# Side-chain swaps in a minibinder against a HicB family antitoxin

Our target is a HicB family antitoxin from a type II toxin-antitoxin system of Flavobacteriales. The site combines strands, a loop and the face of a helix, with hydrophobic side chains lying among acidic ones.

Here is the target: MKKIKVTVRKENGVFWGNTENIEGIVVAEGKNLEELKKNMQEAFAFHLEECEKDKDWDFVNRYKKGVDFVYEIALDGISQQLPELNMSELARRISISPVMMRKYASGKSKASEKRLLEIQNGIRTIGNELSQITLL

And here is our starting minibinder, 88 residues long: MSIPERVAQIVRENVAKGPEKTGEKLEEFGMENVTDIEELSDLLLAAFVVAREELEAAGGSEGELHAFRMALHKLFFKVYKKIKAAQQ

The binder's helix 3 lies against target residues W16, I25, V27 and E29, while its helix 4 runs along the target helix that carries F46. Whenever we speak of a structure or an effect on binding, we mean something computed rather than measured. We compare each candidate with the incumbent, the best design so far.

## S41Y

We begin with S41Y, which is predicted to leave binding about the same. The serine, on helix 3, rests against the target's I25. Tyrosine keeps that contact, reaches the target's V27 and hydrogen bonds to its R9. The added contacts bring no clear benefit, so the starting design remains the incumbent.

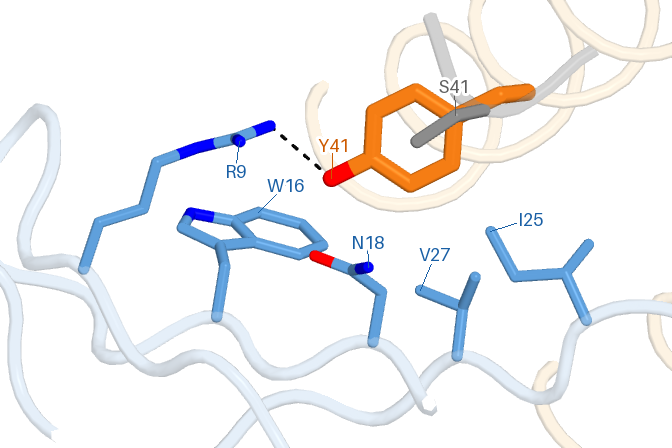
S41Y, with the old side chain in gray, the new one in orange, and target residues R9, I25 and V27 in blue. Here and below, any dashes link polar atoms that lie close in one sampled model; the text goes by what most predictions agree on, which may be fewer bonds.

## H73F

H73F, on helix 4, is predicted to strengthen binding. Histidine touches the target's V26, V27 and F46 and hydrogen bonds to the V27 backbone. Phenylalanine gives up that bond and settles against the target's A43 and F46, while binder I37 picks up target I25. A larger, nonpolar ring probably suits this hydrophobic patch better. We carry H73F forward.

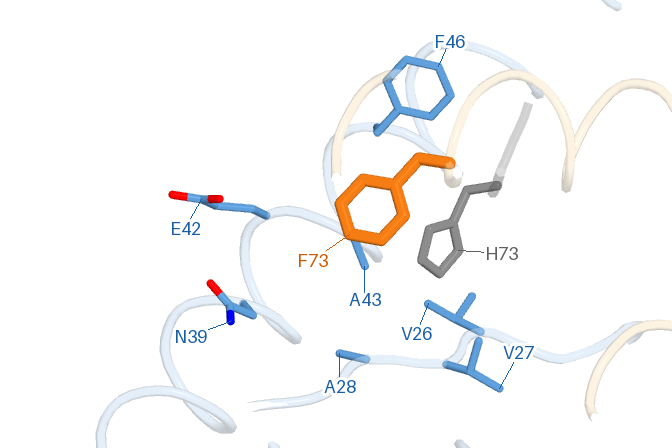
H73F among target residues V26, V27, A43 and F46.

## H66K

With H66K, predicted binding weakens. Both side chains only graze the target's E42 from helix 4, so the lysine forms no salt bridge there. Binder R69 even gains a hydrogen bond to target N39. The contacts don't explain the loss, and we keep histidine.

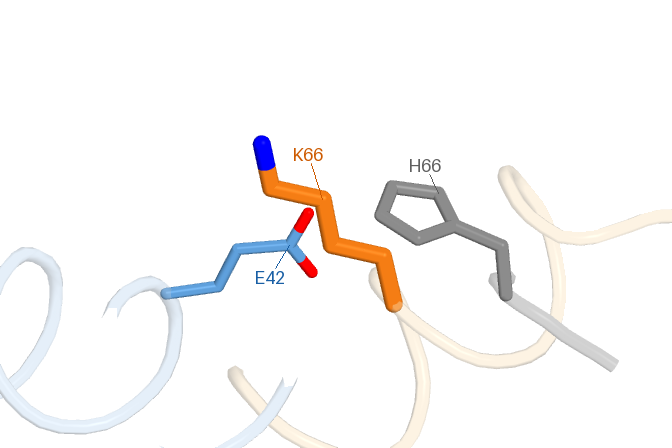
H66K near the target's E42.

## L45A

L45A is expected to weaken binding. Leucine, on helix 3, leans on W16 in a target strand, and with alanine the complex cannot be modelled confidently. A lone methyl group is presumably too short to cover the indole ring. Leucine stays.

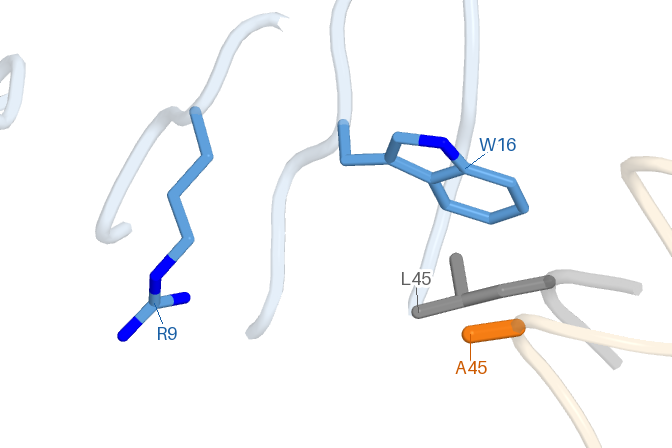
L45A with target residues R9 and W16.

## R69Y

For R69Y, the prediction is much weaker binding. From helix 4, arginine forms a salt bridge with the target's E29 and touches its N39. The tyrosine candidate has no reliable placement, but a neutral ring cannot supply that charge pair, which is a likely cause. We keep arginine.

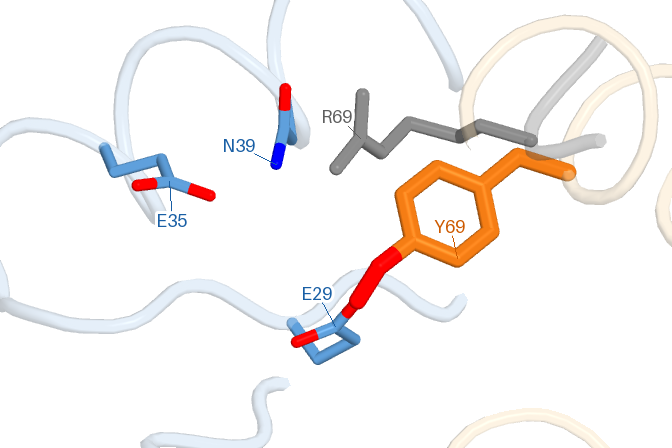
R69Y with target residues E29, E35 and N39.

## F77T

F77T is predicted to weaken binding sharply. This helix 4 ring lies across H47, E50 and C51 of the target helix. Threonine leaves the binding geometry uncertain. It is much smaller and less favorable in a helix, and either property could contribute. The incumbent stands.

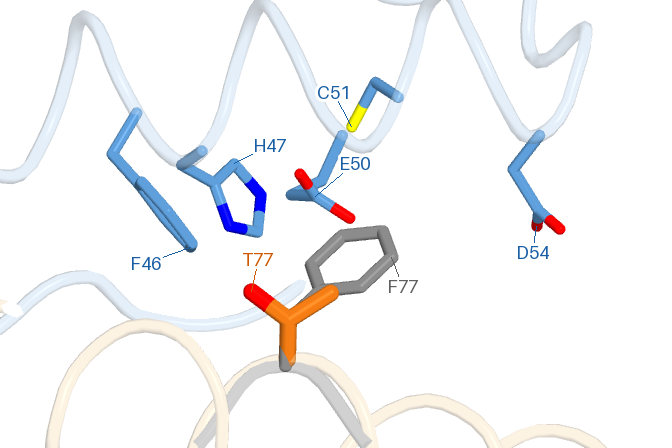
F77T, laid onto the earlier design's pose, with target residues H47, E50 and C51.

## V49S

Back on helix 3, V49S weakens predicted binding. Valine sits against the target's W16, whereas serine only brushes W16 and nearby V14. A small polar group seems a poor substitute for nonpolar contact with the ring, so we retain valine.

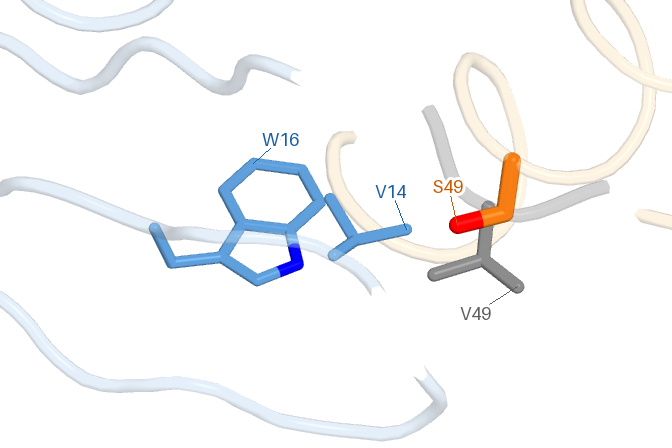
V49S beside target residues V14 and W16.

## R69K

R69K is predicted to weaken binding. Lysine preserves the salt bridge to the target's E29 but loses the contact with its N39. Taken with the tyrosine result, this suggests that charge is only part of the job, and that arginine's reach and broad guanidinium group matter too. R69 remains.

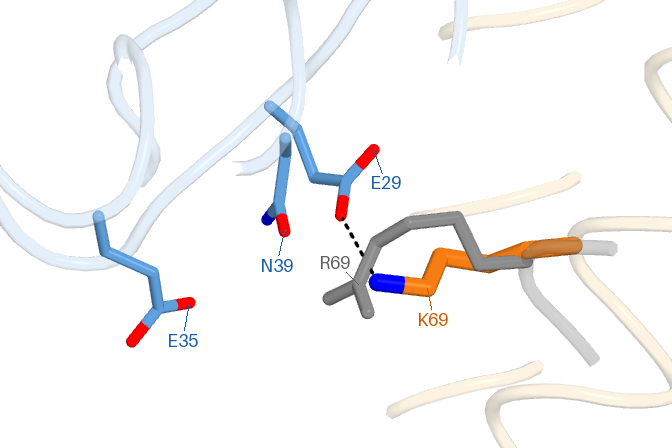
R69K near target residues E29, E35 and N39.

## F73V

Computed binding weakens with F73V. Phenylalanine spans the target's A43 and F46, while the valine candidate yields no trustworthy arrangement. Valine is hydrophobic too, but probably lacks the length to reach this patch. We stay with the ring.

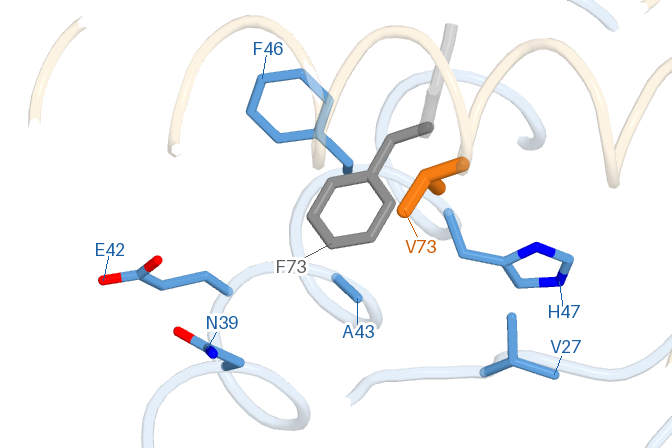
F73V with target residues V27, A43 and F46.

## V49W

V49W is expected to weaken binding. We trade valine's contact with the target's W16 for a complex too uncertain to interpret. Tryptophan may be too bulky where serine is too small and polar, pointing to a modest hydrophobic side chain here. Valine keeps its place.

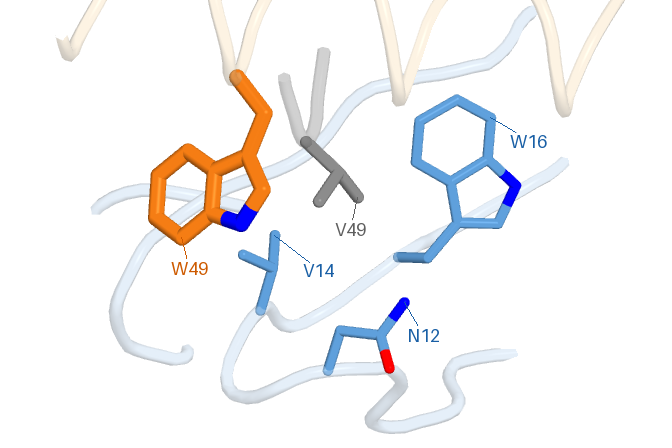
V49W beside target residues N12, V14 and W16.

## F76Y

F76Y makes little difference to predicted binding. On helix 4, phenylalanine contacts I25 in the target's loop. Tyrosine does too, adding a hydrogen bond to the I25 backbone and a contact with target H47. The bond may only repay the cost of taking the hydroxyl out of water. We do not adopt the swap.

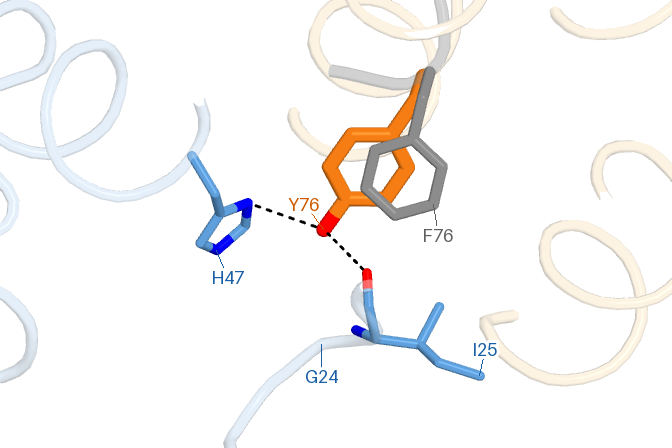
F76Y with target residues G24, I25 and H47.

## K81H

The prediction for K81H is weaker binding. Lysine, late in helix 4, lies against the target's D54 and forms a salt bridge with it. The histidine candidate cannot be placed with confidence. Being shorter and mostly uncharged, histidine is unlikely to maintain that pairing, and we keep lysine.

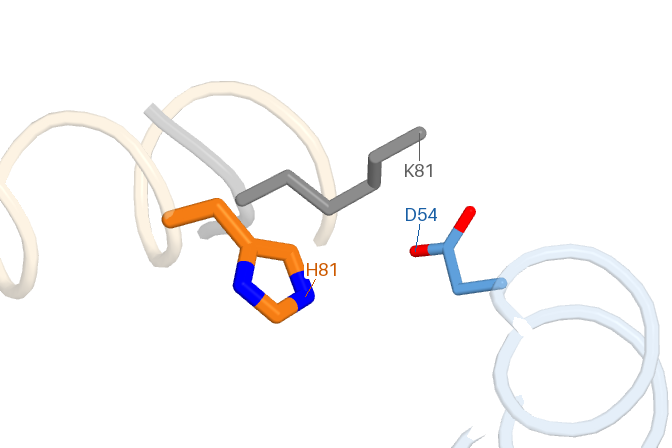
K81H near the target's D54.

## F76W

F76W is predicted to weaken binding. Tryptophan retains the contact with target I25, hydrogen bonds to its backbone, and also touches the target's G24 and H47. Those contacts alone don't explain the loss. Since tyrosine is tolerated with a similar bond, the larger ring may fit awkwardly. F76 stays.

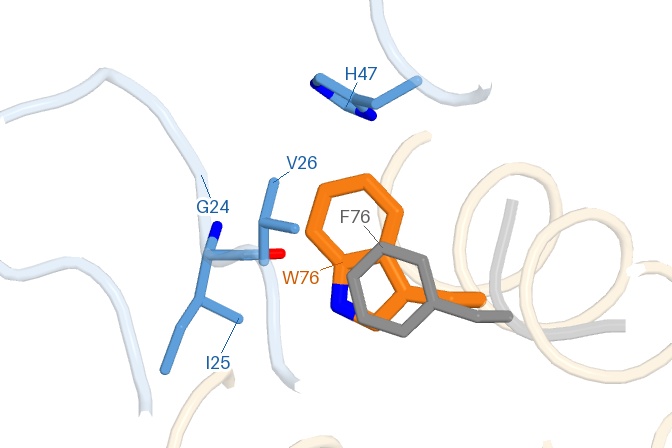
F76W among target residues G24, I25, V26 and H47.

## L44Y

With L44Y, predicted binding holds roughly steady. Leucine on helix 3 touches the target's V27, and tyrosine extends to its W16 and E29, hydrogen bonding to the latter. Meanwhile, binder R52 loses its salbridge partner, that same E29. Gain and loss plausibly cancel, and the incumbent is unchanged.

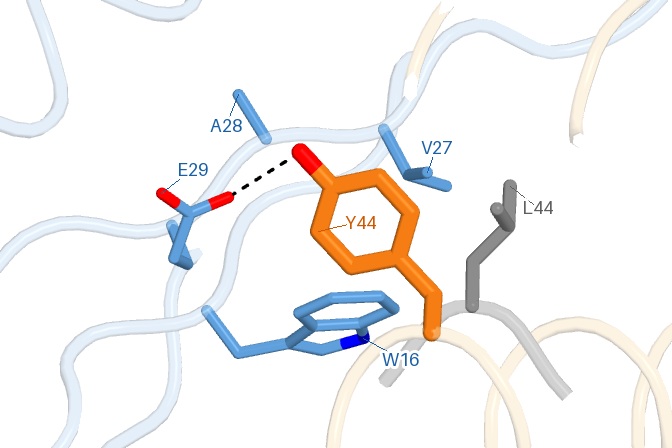
L44Y with target residues W16, V27 and E29.

## L43A

L43A is predicted to strengthen binding greatly. Yet neither leucine nor alanine at this helix 3 position makes steady contact with the target. The changes appear elsewhere: binder L40 and L44 gain target I25, and binder L45 gains target V27. Binder I37 leaves I25, and binder F48 leaves the target's W16 and E29.

Perhaps the smaller side chain lets helix 3 seat differently against the strands and loop, though the contacts don't establish that mechanism. Our incumbent becomes L43A/H73F.

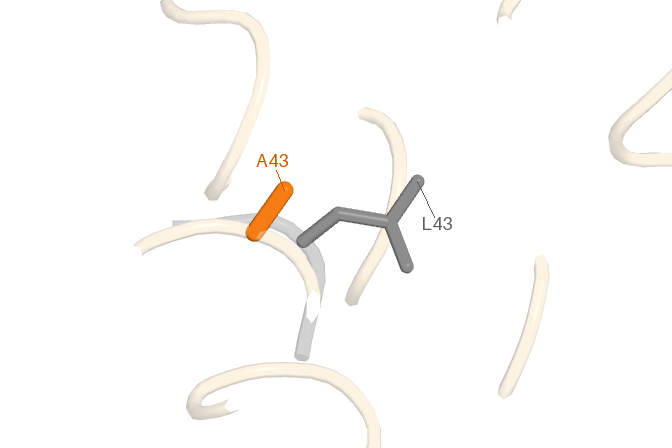
L43A on the binder, with no target residue close enough to be drawn.

## F73R

F73R leaves predicted binding about where it is. In this incumbent, phenylalanine touches the target's F46. Arginine contacts both A43 and F46 on the target and hydrogen bonds to its V27 backbone, while binder L45 loses target E29. Arginine's long stem may stand in for the ring as valine apparently cannot. With no clear gain, we keep F73.

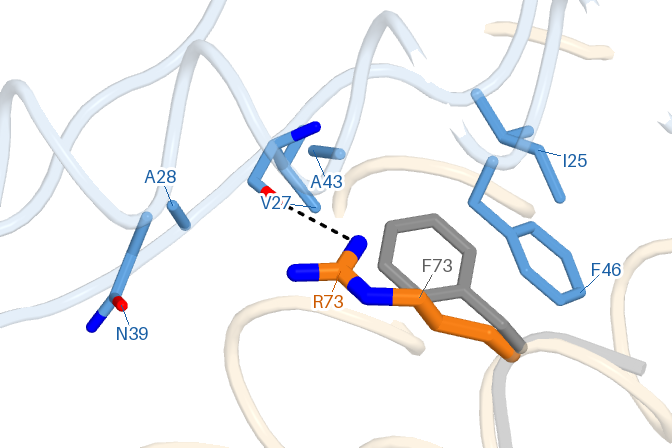
F73R among target residues V27, A43 and F46.

## F48L

Predicted binding strengthens with F48L. Both side chains meet the target's V27 from helix 3, so the differences lie around them. Binder S41 gains target I25, binder R52 reaches target V14, and binder R69 adds a salt bridge to target E42. In exchange, binder L45 loses the target's A28 and E29, and binder M70 loses its contact with target F46.

The smaller leucine may allow a better overall fit, although we cannot credit any single contact. We carry L43A/F48L/H73F forward.

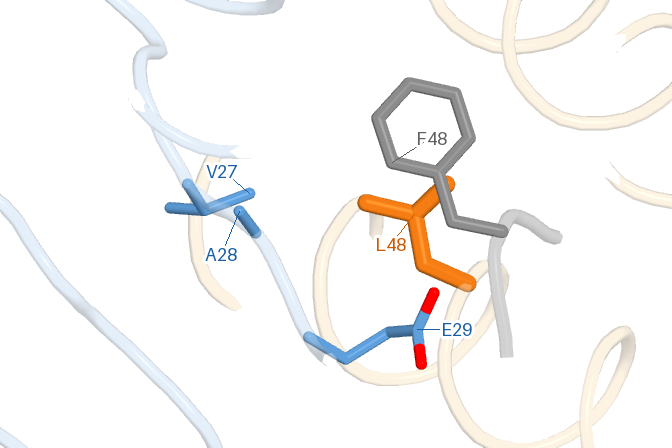
F48L beside target residues V27, A28 and E29.

## F73R

On this incumbent, F73R is predicted to leave binding essentially unchanged. Arginine keeps the ring's contacts with target A43 and F46 and again bonds to the target's V27 backbone. Binder L45 gains target A28, but binder S41 and L48 lose their contacts with target I25 and V27, and R69 loses its bridge to target E29. The trade appears even, so phenylalanine stays.

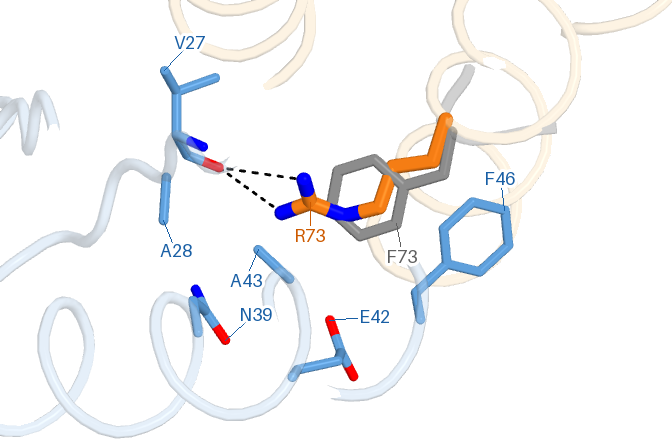
F73R with target residues V27, E42, A43 and F46.

## S41F

S41F is expected to weaken binding severely. Serine touches the target's I25, whereas phenylalanine lies against its N18 and V27. Binder R52 loses target V14, binder R69 loses its bridge to target E42, and binder Y80 shifts its hydrogen bond from the target's E23 backbone to that of G24.

Recall that tyrosine is tolerated here in the starting design, so bulk alone is an incomplete explanation. Its hydrogen bond to target R9 may compensate, or the intervening swaps may leave less room for a ring. We keep serine.

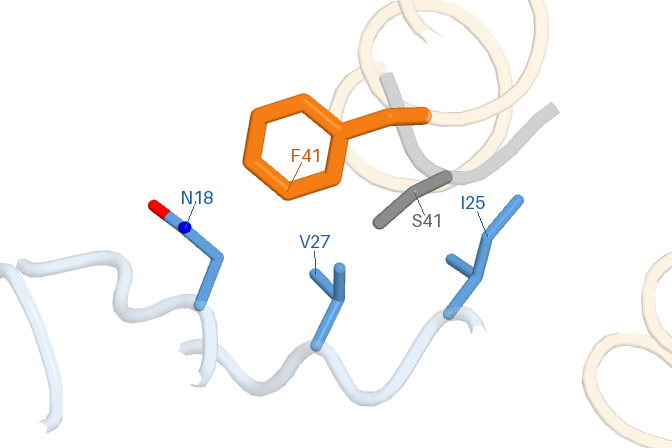
S41F with target residues N18, I25 and V27.

## L43A/F48L/H73F

The best design overall is L43A/F48L/H73F, predicted to bind far more strongly than the start.

Here is its sequence: MSIPERVAQIVRENVAKGPEKTGEKLEEFGMENVTDIEELSDALLAALVVAREELEAAGGSEGELHAFRMALFKLFFKVYKKIKAAQQ

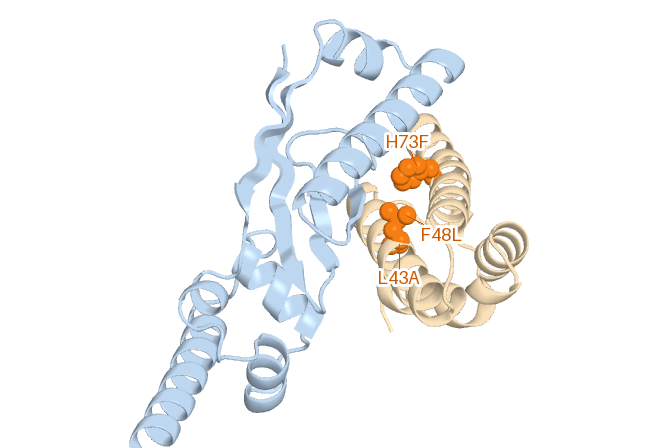
The whole final complex, with the target in pale blue, the binder in pale orange, and side chains that differ from the start as orange spheres.

So what does this target want? Along the binder's helix 3, the predictions favor medium-sized hydrophobic side chains: leucines at 40, 44, 45 and 48 and valine at 49, together covering the target's V14, W16, I25 and V27. They also favor alanine at binder position 43, despite its lack of steady target contact.

On helix 4, they favor a large side chain at 73, phenylalanine or equally arginine, against the target's A43 and F46. Phenylalanine at 77 covers the target helix, and phenylalanine or tyrosine at 76 meets the loop. For the acidic residues, they favor long, positive partners: binder R69 for target E29 and E42, and binder K81 for target D54.

The predictions argue against shrinking binder positions 45, 73 or 77, against serine at 49, and against giving up R69 or K81. They also disfavor tryptophan at 49 or 76, lysine at 66 and phenylalanine at 41.